Mutating a minibinder against the Holliday junction resolvase RecU

Target, RecU from Lactobacillales: MVIRYPNGQSTTYDDGKKQKMQEKLIKPKTYANRGMRFEEAINESNLYYLNRKLAVIHKKPTPIQIVKVDYPRRSAAVIKEAYFREASTTDYNGVYQGQYIDFEAKETQNKTSFTFKNFHPHQIKHMEDCLEQAGLCFVLLWFSSLQRCFFLDSKCLVSQWHLQ

Starting binder: MSSKLKEVPVPYGDDDGDDEVVVVFNDDTSPTQVRFMLQYALVLAYYMNGDDDDDEDDLDEKIKKYQ

The predicted pose of the binder on its target:
Amino acid sequence: MVIRYPNGQSTTYDDGKKQKMQEKLIKPKTYANRGMRFEEAINESNLYYLNRKLAVIHKKPTPIQIVKVDYPRRSAAVIKEAYFREASTTDYNGVYQGQYIDFEAKETQNKTSFTFKNFHPHQIKHMEDCLEQAGLCFVLLWFSSLQRCFFLDSKCLVSQWHLQ
Amino acid sequence: MSSKLKEVPVPYGDDDGDDEVVVVFNDDTSPTQVRFMLQYALVLAYYMNGDDDDDEDDLDEKIKKYQ
Repeated sequence: MVIRYPNGQSTTYDDGKKQKMQEKLIKPKTYANRGMRFEEAINESNLYYLNRKLAVIHKKPTPIQIVKVDYPRRSAAVIKEAYFREASTTDYNGVYQGQYIDFEAKETQNKTSFTFKNFHPHQIKHMEDCLEQAGLCFVLLWFSSLQRCFFLDSKCLVSQWHLQ
Repeated sequence: MSSKLKEVPVPYGDDDGDDEVVVVFNDDTSPTQVRFMLQYALVLAYYMNGDDDDDEDDLDEKIKKYQ
């Protein structure tokens, strides 16, 4: 018994267009699919810029503290134990035509407001330090329940942080 | 209080969907910074749309609007 039998799809080969169309009908524009794609879309955007030589933007290495390393071979180290460190800066940086770029990506299920709870004070300080050096700092905000994306200049964020 | 906020929606395509990115900045943001923000928002909106008619050549053409 084939699950697709009720859908009338029981051919020996598939037309890729028909399968994609059927997948769209079965998978409506669900919020979960867009949520899973937010960080992927950022990574694809950064890759687009790199491949076209328009900008260099990368995700910073995940901050970890290495505790134990083994050397099964002289030239090959294996991390056996590490723990995540608290992030002290933002997740992404790069350069665009001499302009330093630095940003964070955040997703929230709040419908009406952006919360500063999602930022560590060291991240705010980092953005302030970058802004003082004429860096372009911003936050990409995905409001998952609203399906809305905002690109917020960190000058606005830092200003409101100090008013709270 | 000399700063004024600007909100610029950057859609990709003509659909009514959720594929626009709203860029928010104040009026002392430099032209180079504004251009990057709008350009990046367009690219991000393109990839967030993620459907079968995604054509990077079309994106290449649209991005010239912000260069």

All structures and binding effects described here were computed, and none was measured.

1. The first step was T29V + M37I + L59P. In the starting binder, Thr29 hydrogen-bonded to RecU's Asp153, Met37 lay against its Leu136 and Phe151, and Leu59 rested on its Tyr48. Predicted affinity decreased sharply, so the start remained the working design. The new isoleucine and proline kept their predecessors' partners, but valine, which has no hydroxyl, lost the hydrogen bond, and the binder shifted on the target. Both the missing bond and a proline straining the second helix could have contributed.

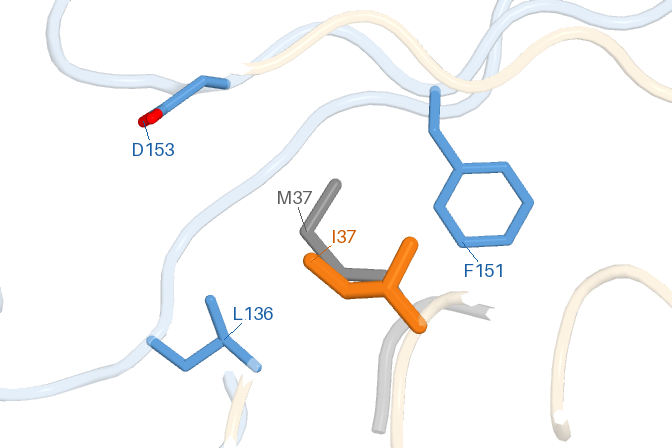
M37I near RecU's Leu136, Phe151 and Asp153, with the old side chain gray, the new one orange and target residues blue. The close-ups each come from a single predicted structure, whose polar contacts are dashed; only those that persist from model to model count as bonds in the text.

2. M37I + N49S + L59A revisited two of those sites and changed the binder's Asn49, which had a backbone hydrogen bond with target Arg37. The combination was predicted to be very harmful. Serine found no lasting partner, alanine hardly reached target Tyr48, and isoleucine again met target Leu136 and Phe151. The shorter side chains may have given up useful contact, and isoleucine's branched shape may have suited the first helix less well than methionine.

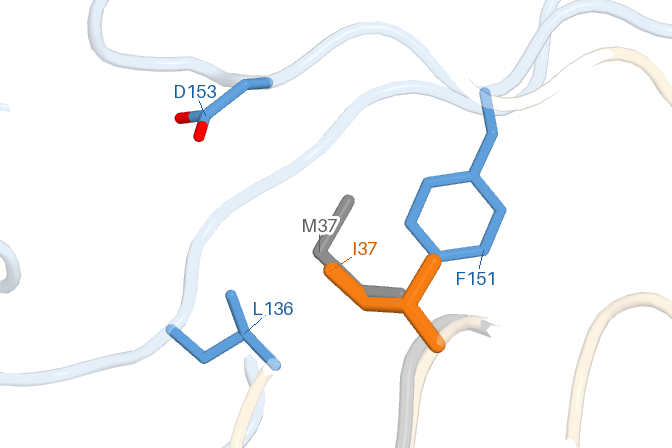
M37I beside target Leu136, Phe151 and Asp153.

3. Next came V22T + V43I. Binder Val22 sat in a strand, pairing its backbone with RecU's Cys149 and Phe151, while Val43 in the first helix touched RecU's Ser45, Tyr48 and Tyr49. This variant outperformed the start in silico and became the working design. Threonine preserved the strand pairing and added a hydrogen bond to target Arg148. Isoleucine kept the same neighbours, perhaps filling the space between them more fully. Either mutation could have supplied the gain.

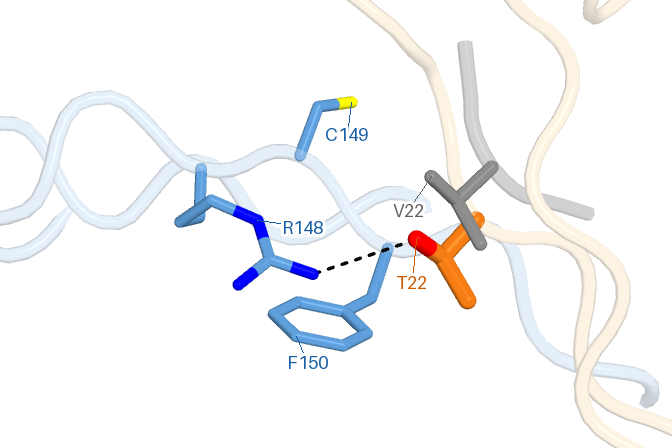
V22T with RecU's Arg148, Cys149 and Phe150.

4. T29E + L59H replaced the binder's loop threonine, bonded to target Asp153, and its leucine on target Tyr48. The modelled interaction got much weaker. Glutamate formed a salt bridge with RecU's Lys155 but also brought a negative charge close to Asp153, and histidine only grazed the tyrosine. Charge repulsion and reduced packing plausibly outweighed the new bridge.

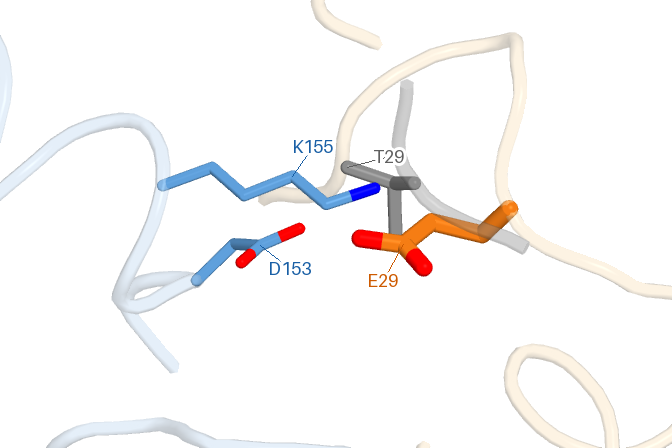
T29E near target Asp153 and Lys155.

5. In S3N + Y47F + L59R, binder Ser3 had no stable partner, Tyr47 lay across RecU's Ala41, Glu44, Ser45 and Tyr48, and binder Leu59 shared that last contact. The result was inferior by the score. Asparagine stayed out of the interface, while phenylalanine kept the old contacts and added target Met36. Arginine still leaned on target Tyr48 but approached the positive Arg52 nearby, making repulsion a likely cost.

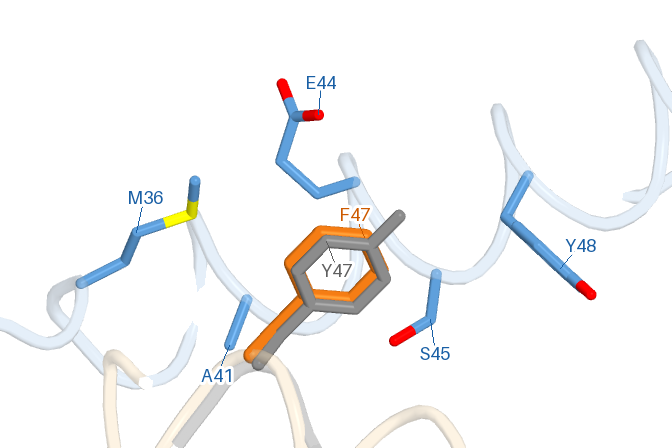
Y47F among target Met36, Ala41, Glu44, Ser45 and Tyr48, with the old binder overlaid on the new pose.

6. N26T + F36W changed a binder loop residue touching RecU's Cys156 and a helix residue nestled among its Tyr49, Ile57, Tyr96, Ile101 and Phe138. Predicted affinity stayed about level, and the pair was not kept. Tryptophan added a hydrogen bond to target Tyr49 and reached Phe151, but threonine drew away from Cys156, and binder Thr32 lost target Tyr96. The gains and losses may have cancelled.

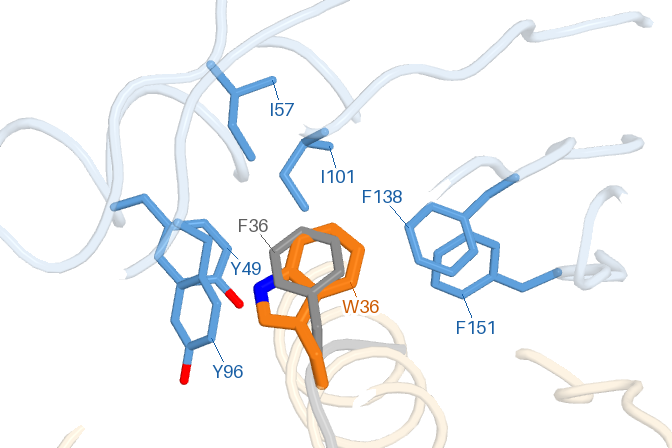
F36W surrounded by RecU's Tyr49, Ile57, Tyr96, Ile101, Phe138 and Phe151.

7. Y47F + D52E removed the hydroxyl from the binder tyrosine lying along RecU's helix and lengthened a loop aspartate that had no regular partner. The step was predicted to be harmless but offered no advantage, so the working design stood. Phenylalanine retained target Ala41, Glu44, Ser45 and Tyr48, and glutamate merely brushed target Asn33. The hydroxyl therefore looked dispensable, which pointed to the other mutations as the trouble in step 5.

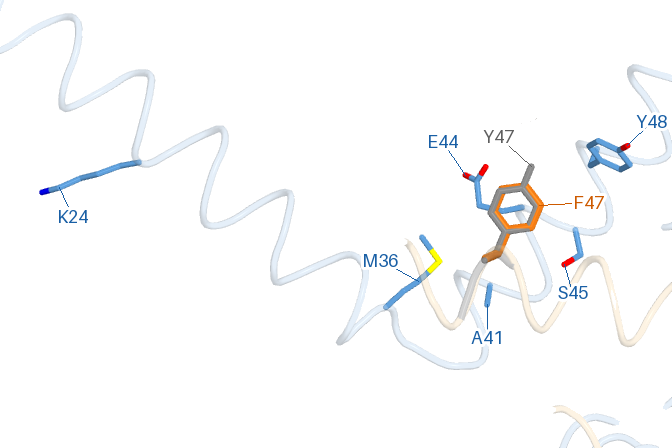
Y47F against target Ala41, Glu44, Ser45 and Tyr48.

8. A41D + G50E put acids at two lightly engaged binder positions: Ala41 in the first helix, near target Phe151, and Gly50 in a loop, near target Arg34. The variant underperformed in silico. Aspartate pressed against the phenylalanine, and glutamate made only glancing contact with target Lys27. The binder also moved, and its Val24 lost a backbone hydrogen bond to RecU's Asp153. Placing a charge against a nonpolar ring may have forced that rearrangement.

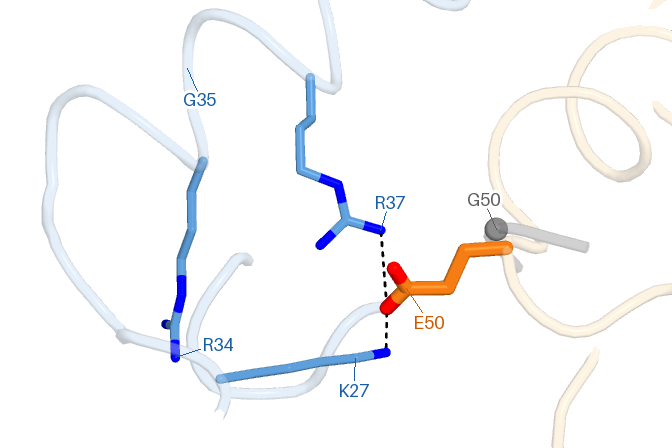
G50E with RecU's Lys27, Arg34, Gly35 and Arg37.

9. I43V + Y47L shrank two binder side chains a helical turn apart, both touching RecU's Ser45 and Tyr48. Predicted affinity decreased. Valine kept isoleucine's partners, whereas leucine picked up target Met36 and let go of Tyr48. Binder Gln39 also lost its hydrogen bond to target Tyr49. The smaller pair probably covered this stretch of target helix less completely.

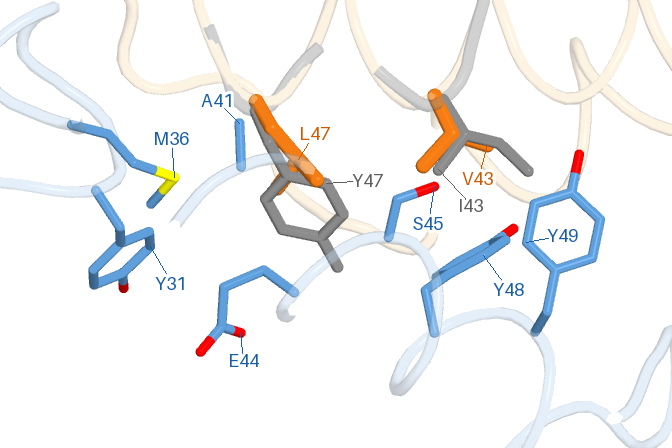
I43V + Y47L facing target Met36, Ala41, Glu44, Ser45, Tyr48 and Tyr49.

10. L5F + D28E altered two binder loop residues, which rested on RecU's Cys156 and Lys155 respectively. The modelled interaction was essentially unchanged, and neither mutation was carried forward. Phenylalanine extended to target Gln160, glutamate largely withdrew from the lysine, and binder Glu20 gained a salt bridge with target Arg148. These exchanges may have been too peripheral to matter much.

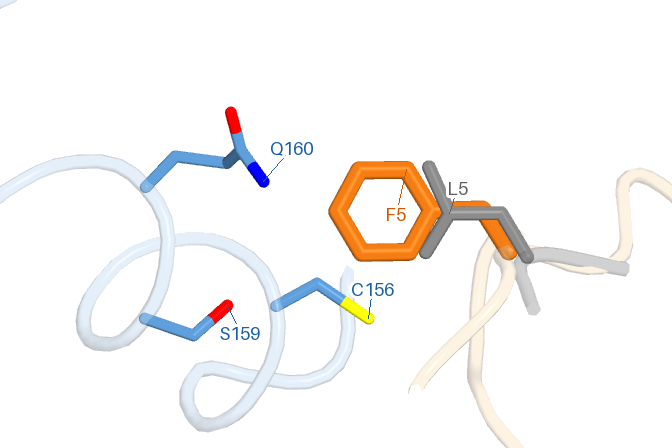
L5F near RecU's Cys156, Ser159 and Gln160.

11. E20A + F36M + N49F involved the binder's Phe36, set among target Tyr49, Ile57, Tyr96, Ile101 and Phe138. Binder Glu20 only skimmed RecU's Arg148 and Cys149, as binder Asn49 did its Asn33 and Arg34. The set was predicted to be helpful and became the working design. The new phenylalanine settled on target Trp142, methionine lay against target Tyr96, Ile101 and Leu136, and alanine had little contact. The aromatic pairing offered an attractive explanation, though no mutation was tested alone. Binder Thr22 lost its bond to target Arg148, suggesting that bond was not essential.

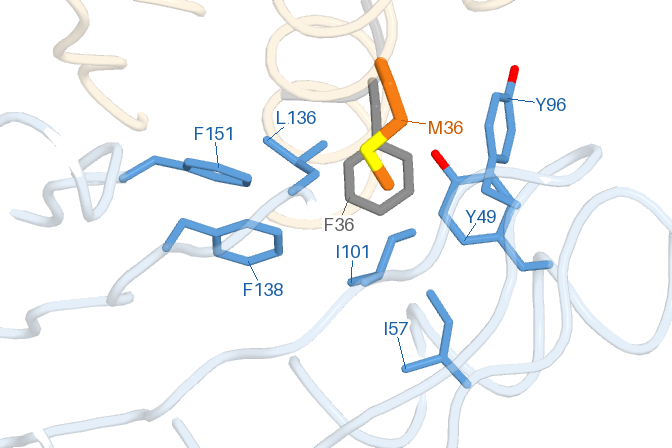
F36M among target Tyr49, Ile57, Tyr96, Ile101, Leu136 and Phe138.

12. F49E + E56D + L59M changed the binder's ring on RecU's Trp142 and two second-helix residues on its Tyr48, of which Glu56 also formed a salt bridge with target Arg52. This design was far inferior by the score. The new glutamate left the tryptophan, and the shorter aspartate lost the bridge, although methionine still touched the tyrosine. Giving up a nonpolar contact and a charge pair together probably accounted for much of the drop.

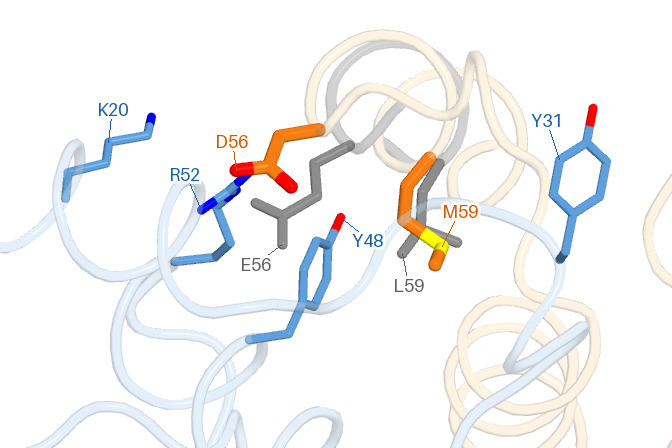
E56D + L59M with RecU's Tyr48 and Arg52.

13. The next step was Y40F + L59V. Binder Tyr40 hydrogen-bonded to RecU's Asn46 from a pocket lined by its Ser45, Tyr49, Ile57, Phe103 and Phe151, while binder Leu59 sat on target Tyr48. The modelled interaction got weaker. Phenylalanine remained among the target's aromatic rings but lost Asn46, Ser45 and Ile57, and valine still met Tyr48. The hydroxyl may have anchored the ring in its pocket, though valine's poorer fit in helices could also have mattered.

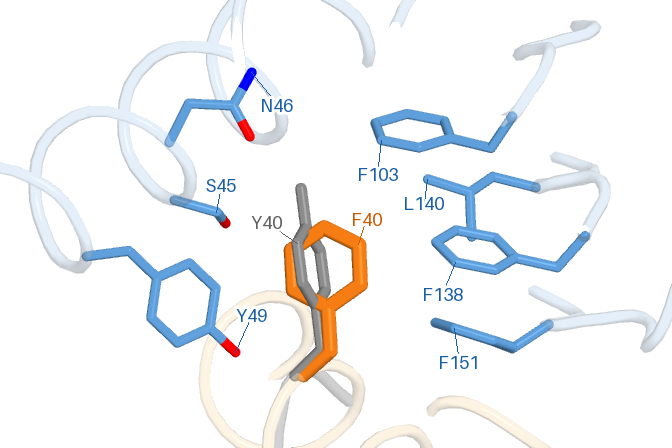
Y40F beside target Ser45, Asn46, Tyr49, Phe103, Phe138 and Phe151.

14. T22L + D52T swapped the binder's strand threonine, paired with RecU's Cys149 and Phe151, and a loop aspartate now hydrogen-bonded to its Asn33. The variant performed about as well as the working design in silico and was not adopted. Leucine preserved the backbone bonds and the contact with target Phe150, while the new threonine met target Tyr31. Strand pairing relies on the backbone, which likely explained the tolerance at position 22.

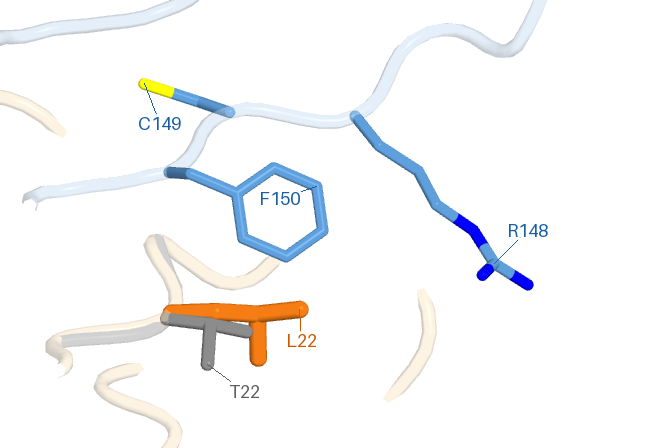
T22L alongside RecU's Arg148, Cys149 and Phe150.

15. Before V21F + Q33S + I43V, binder Val21 touched RecU's Cys149 and Phe151, binder Gln33 hydrogen-bonded to its Gln99, and binder Ile43 met its Ser45, Tyr48 and Tyr49. These mutations were predicted to be harmful. Phenylalanine found no additional partners, serine lost the hydrogen bond, and the new valine no longer reached target Tyr49. Shortening the two helix side chains seemed the likeliest cause.

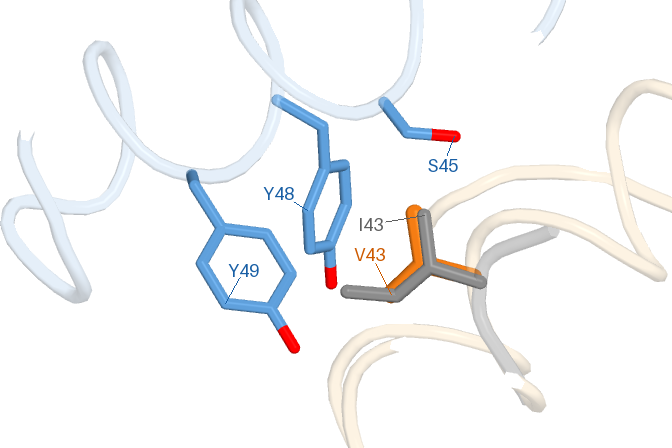
I43V near target Ser45, Tyr48 and Tyr49, with the old binder superimposed on the new pose.

16. D19H + M37K + Q39T changed three engaged binder residues. Asp19 formed a salt bridge with RecU's Arg34, Met37 lay on its Leu136, Phe151 and Asp153, and Gln39 hydrogen-bonded to its Tyr49 and Tyr96. Predicted affinity went down. Lysine made a salt bridge with target Asp153 but left Leu136, histidine had no consistent partner, and threonine lost glutamine's hydrogen bonds. The new charge pair apparently could not repay those losses.

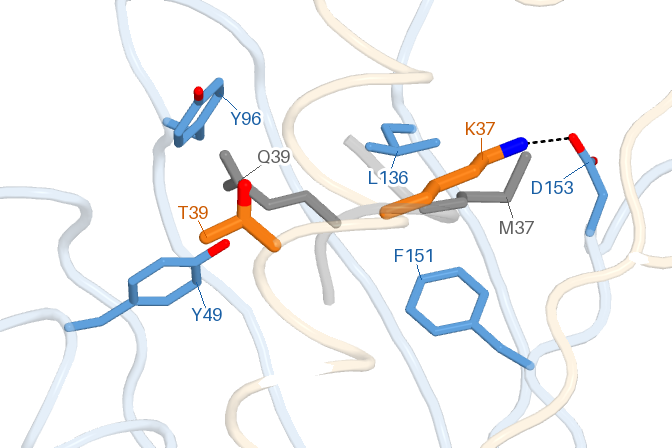
M37K + Q39T with RecU's Tyr49, Tyr96, Leu136, Phe151 and Asp153.

17. Q33W + L44W + F49L replaced the binder's glutamine bonded to target Gln99, its leucine against target Ala41, Ile42 and Leu140, and its phenylalanine on target Trp142. The design underperformed in silico. Binder Trp33 lay on RecU's Gly135 and Leu136 without the hydrogen bond, and the new leucine kept Trp142. Binder Trp44 reached target Phe38, Trp142, Cys149 and Phe151 but lost Leu140, and the binder changed position. The bulky rings may have displaced the helix from its preferred seat.

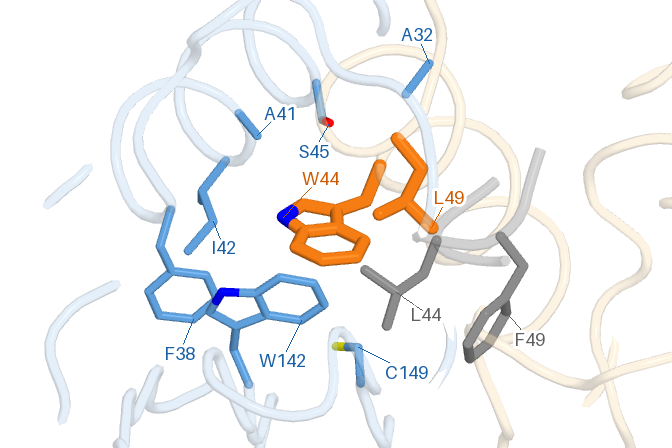
L44W + F49L among target Phe38, Ala41, Ile42, Trp142 and Cys149.

18. In V24I + D54V, the binder's strand valine paired with RecU's Phe151 and Asp153 and touched its Leu152, while the loop aspartate had no persistent contact. The step was predicted to be harmless but no improvement, and it was not kept. Isoleucine reproduced the strand contacts and the new valine stayed clear of the target, consistent with a conservative swap and a change outside the interface.

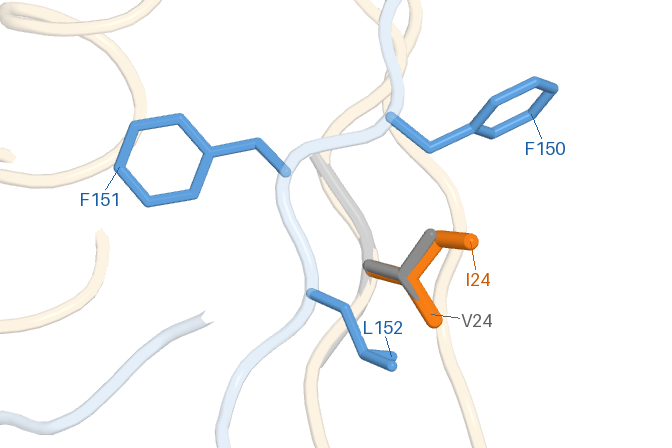
V24I next to RecU's Phe150, Phe151 and Leu152.

The best design overall came from step 11 and carried E20A + V22T + F36M + V43I + N49F. It outperformed the start in silico, and its interface was predicted with confidence.

Final binder: MSSKLKEVPVPYGDDDGDDAVTVVFNDDTSPTQVRMMLQYALILAYYMFGDDDDDEDDLDEKIKKYQ

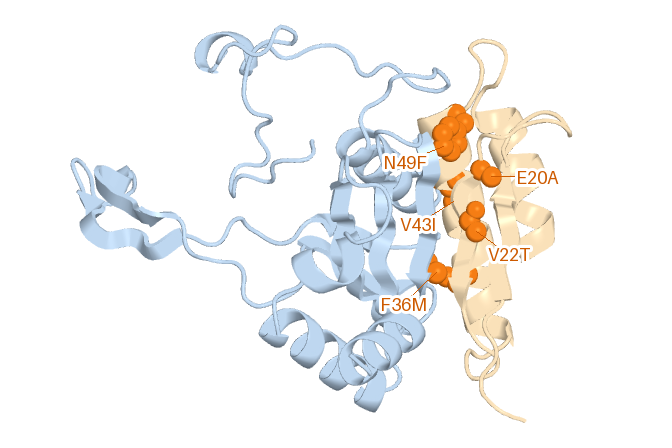
The whole final complex, with RecU pale blue, the binder pale orange and side chains that differ from the start as orange spheres.

The predictions favor a binder that pairs a strand with RecU's Cys149 to Asp153 and lays a largely nonpolar helix beside it. Binder positions 22 and 24 supply the backbone bonds and tolerate some variation in side chain. Along the helix, the favored set is Met36, Met37, Ile43, Leu44 and Met48 for nonpolar packing, Tyr40 with its hydroxyl toward target Asn46, either tyrosine or phenylalanine at 47, and Phe49 against target Trp142.

Around that core, the models favor polar side chains with the right reach: binder Thr29 for RecU's Asp153, binder Gln33 for its Gln99, and binder Gln39 for its Tyr49 and Tyr96. In the binder's second helix, Glu56 and Asp60 complement target Arg52, while Leu59 covers target Tyr48. Every step that replaced this leucine lowered predicted affinity, although, as with all these preferences, the evidence came from combined mutations. The predictions argue against placing like charges near RecU's Asp153 or Arg52, an acid against its Phe151, proline in the binder's second helix or tryptophans at binder positions 33 and 44 together, and against shortening the side chains that reach these polar partners.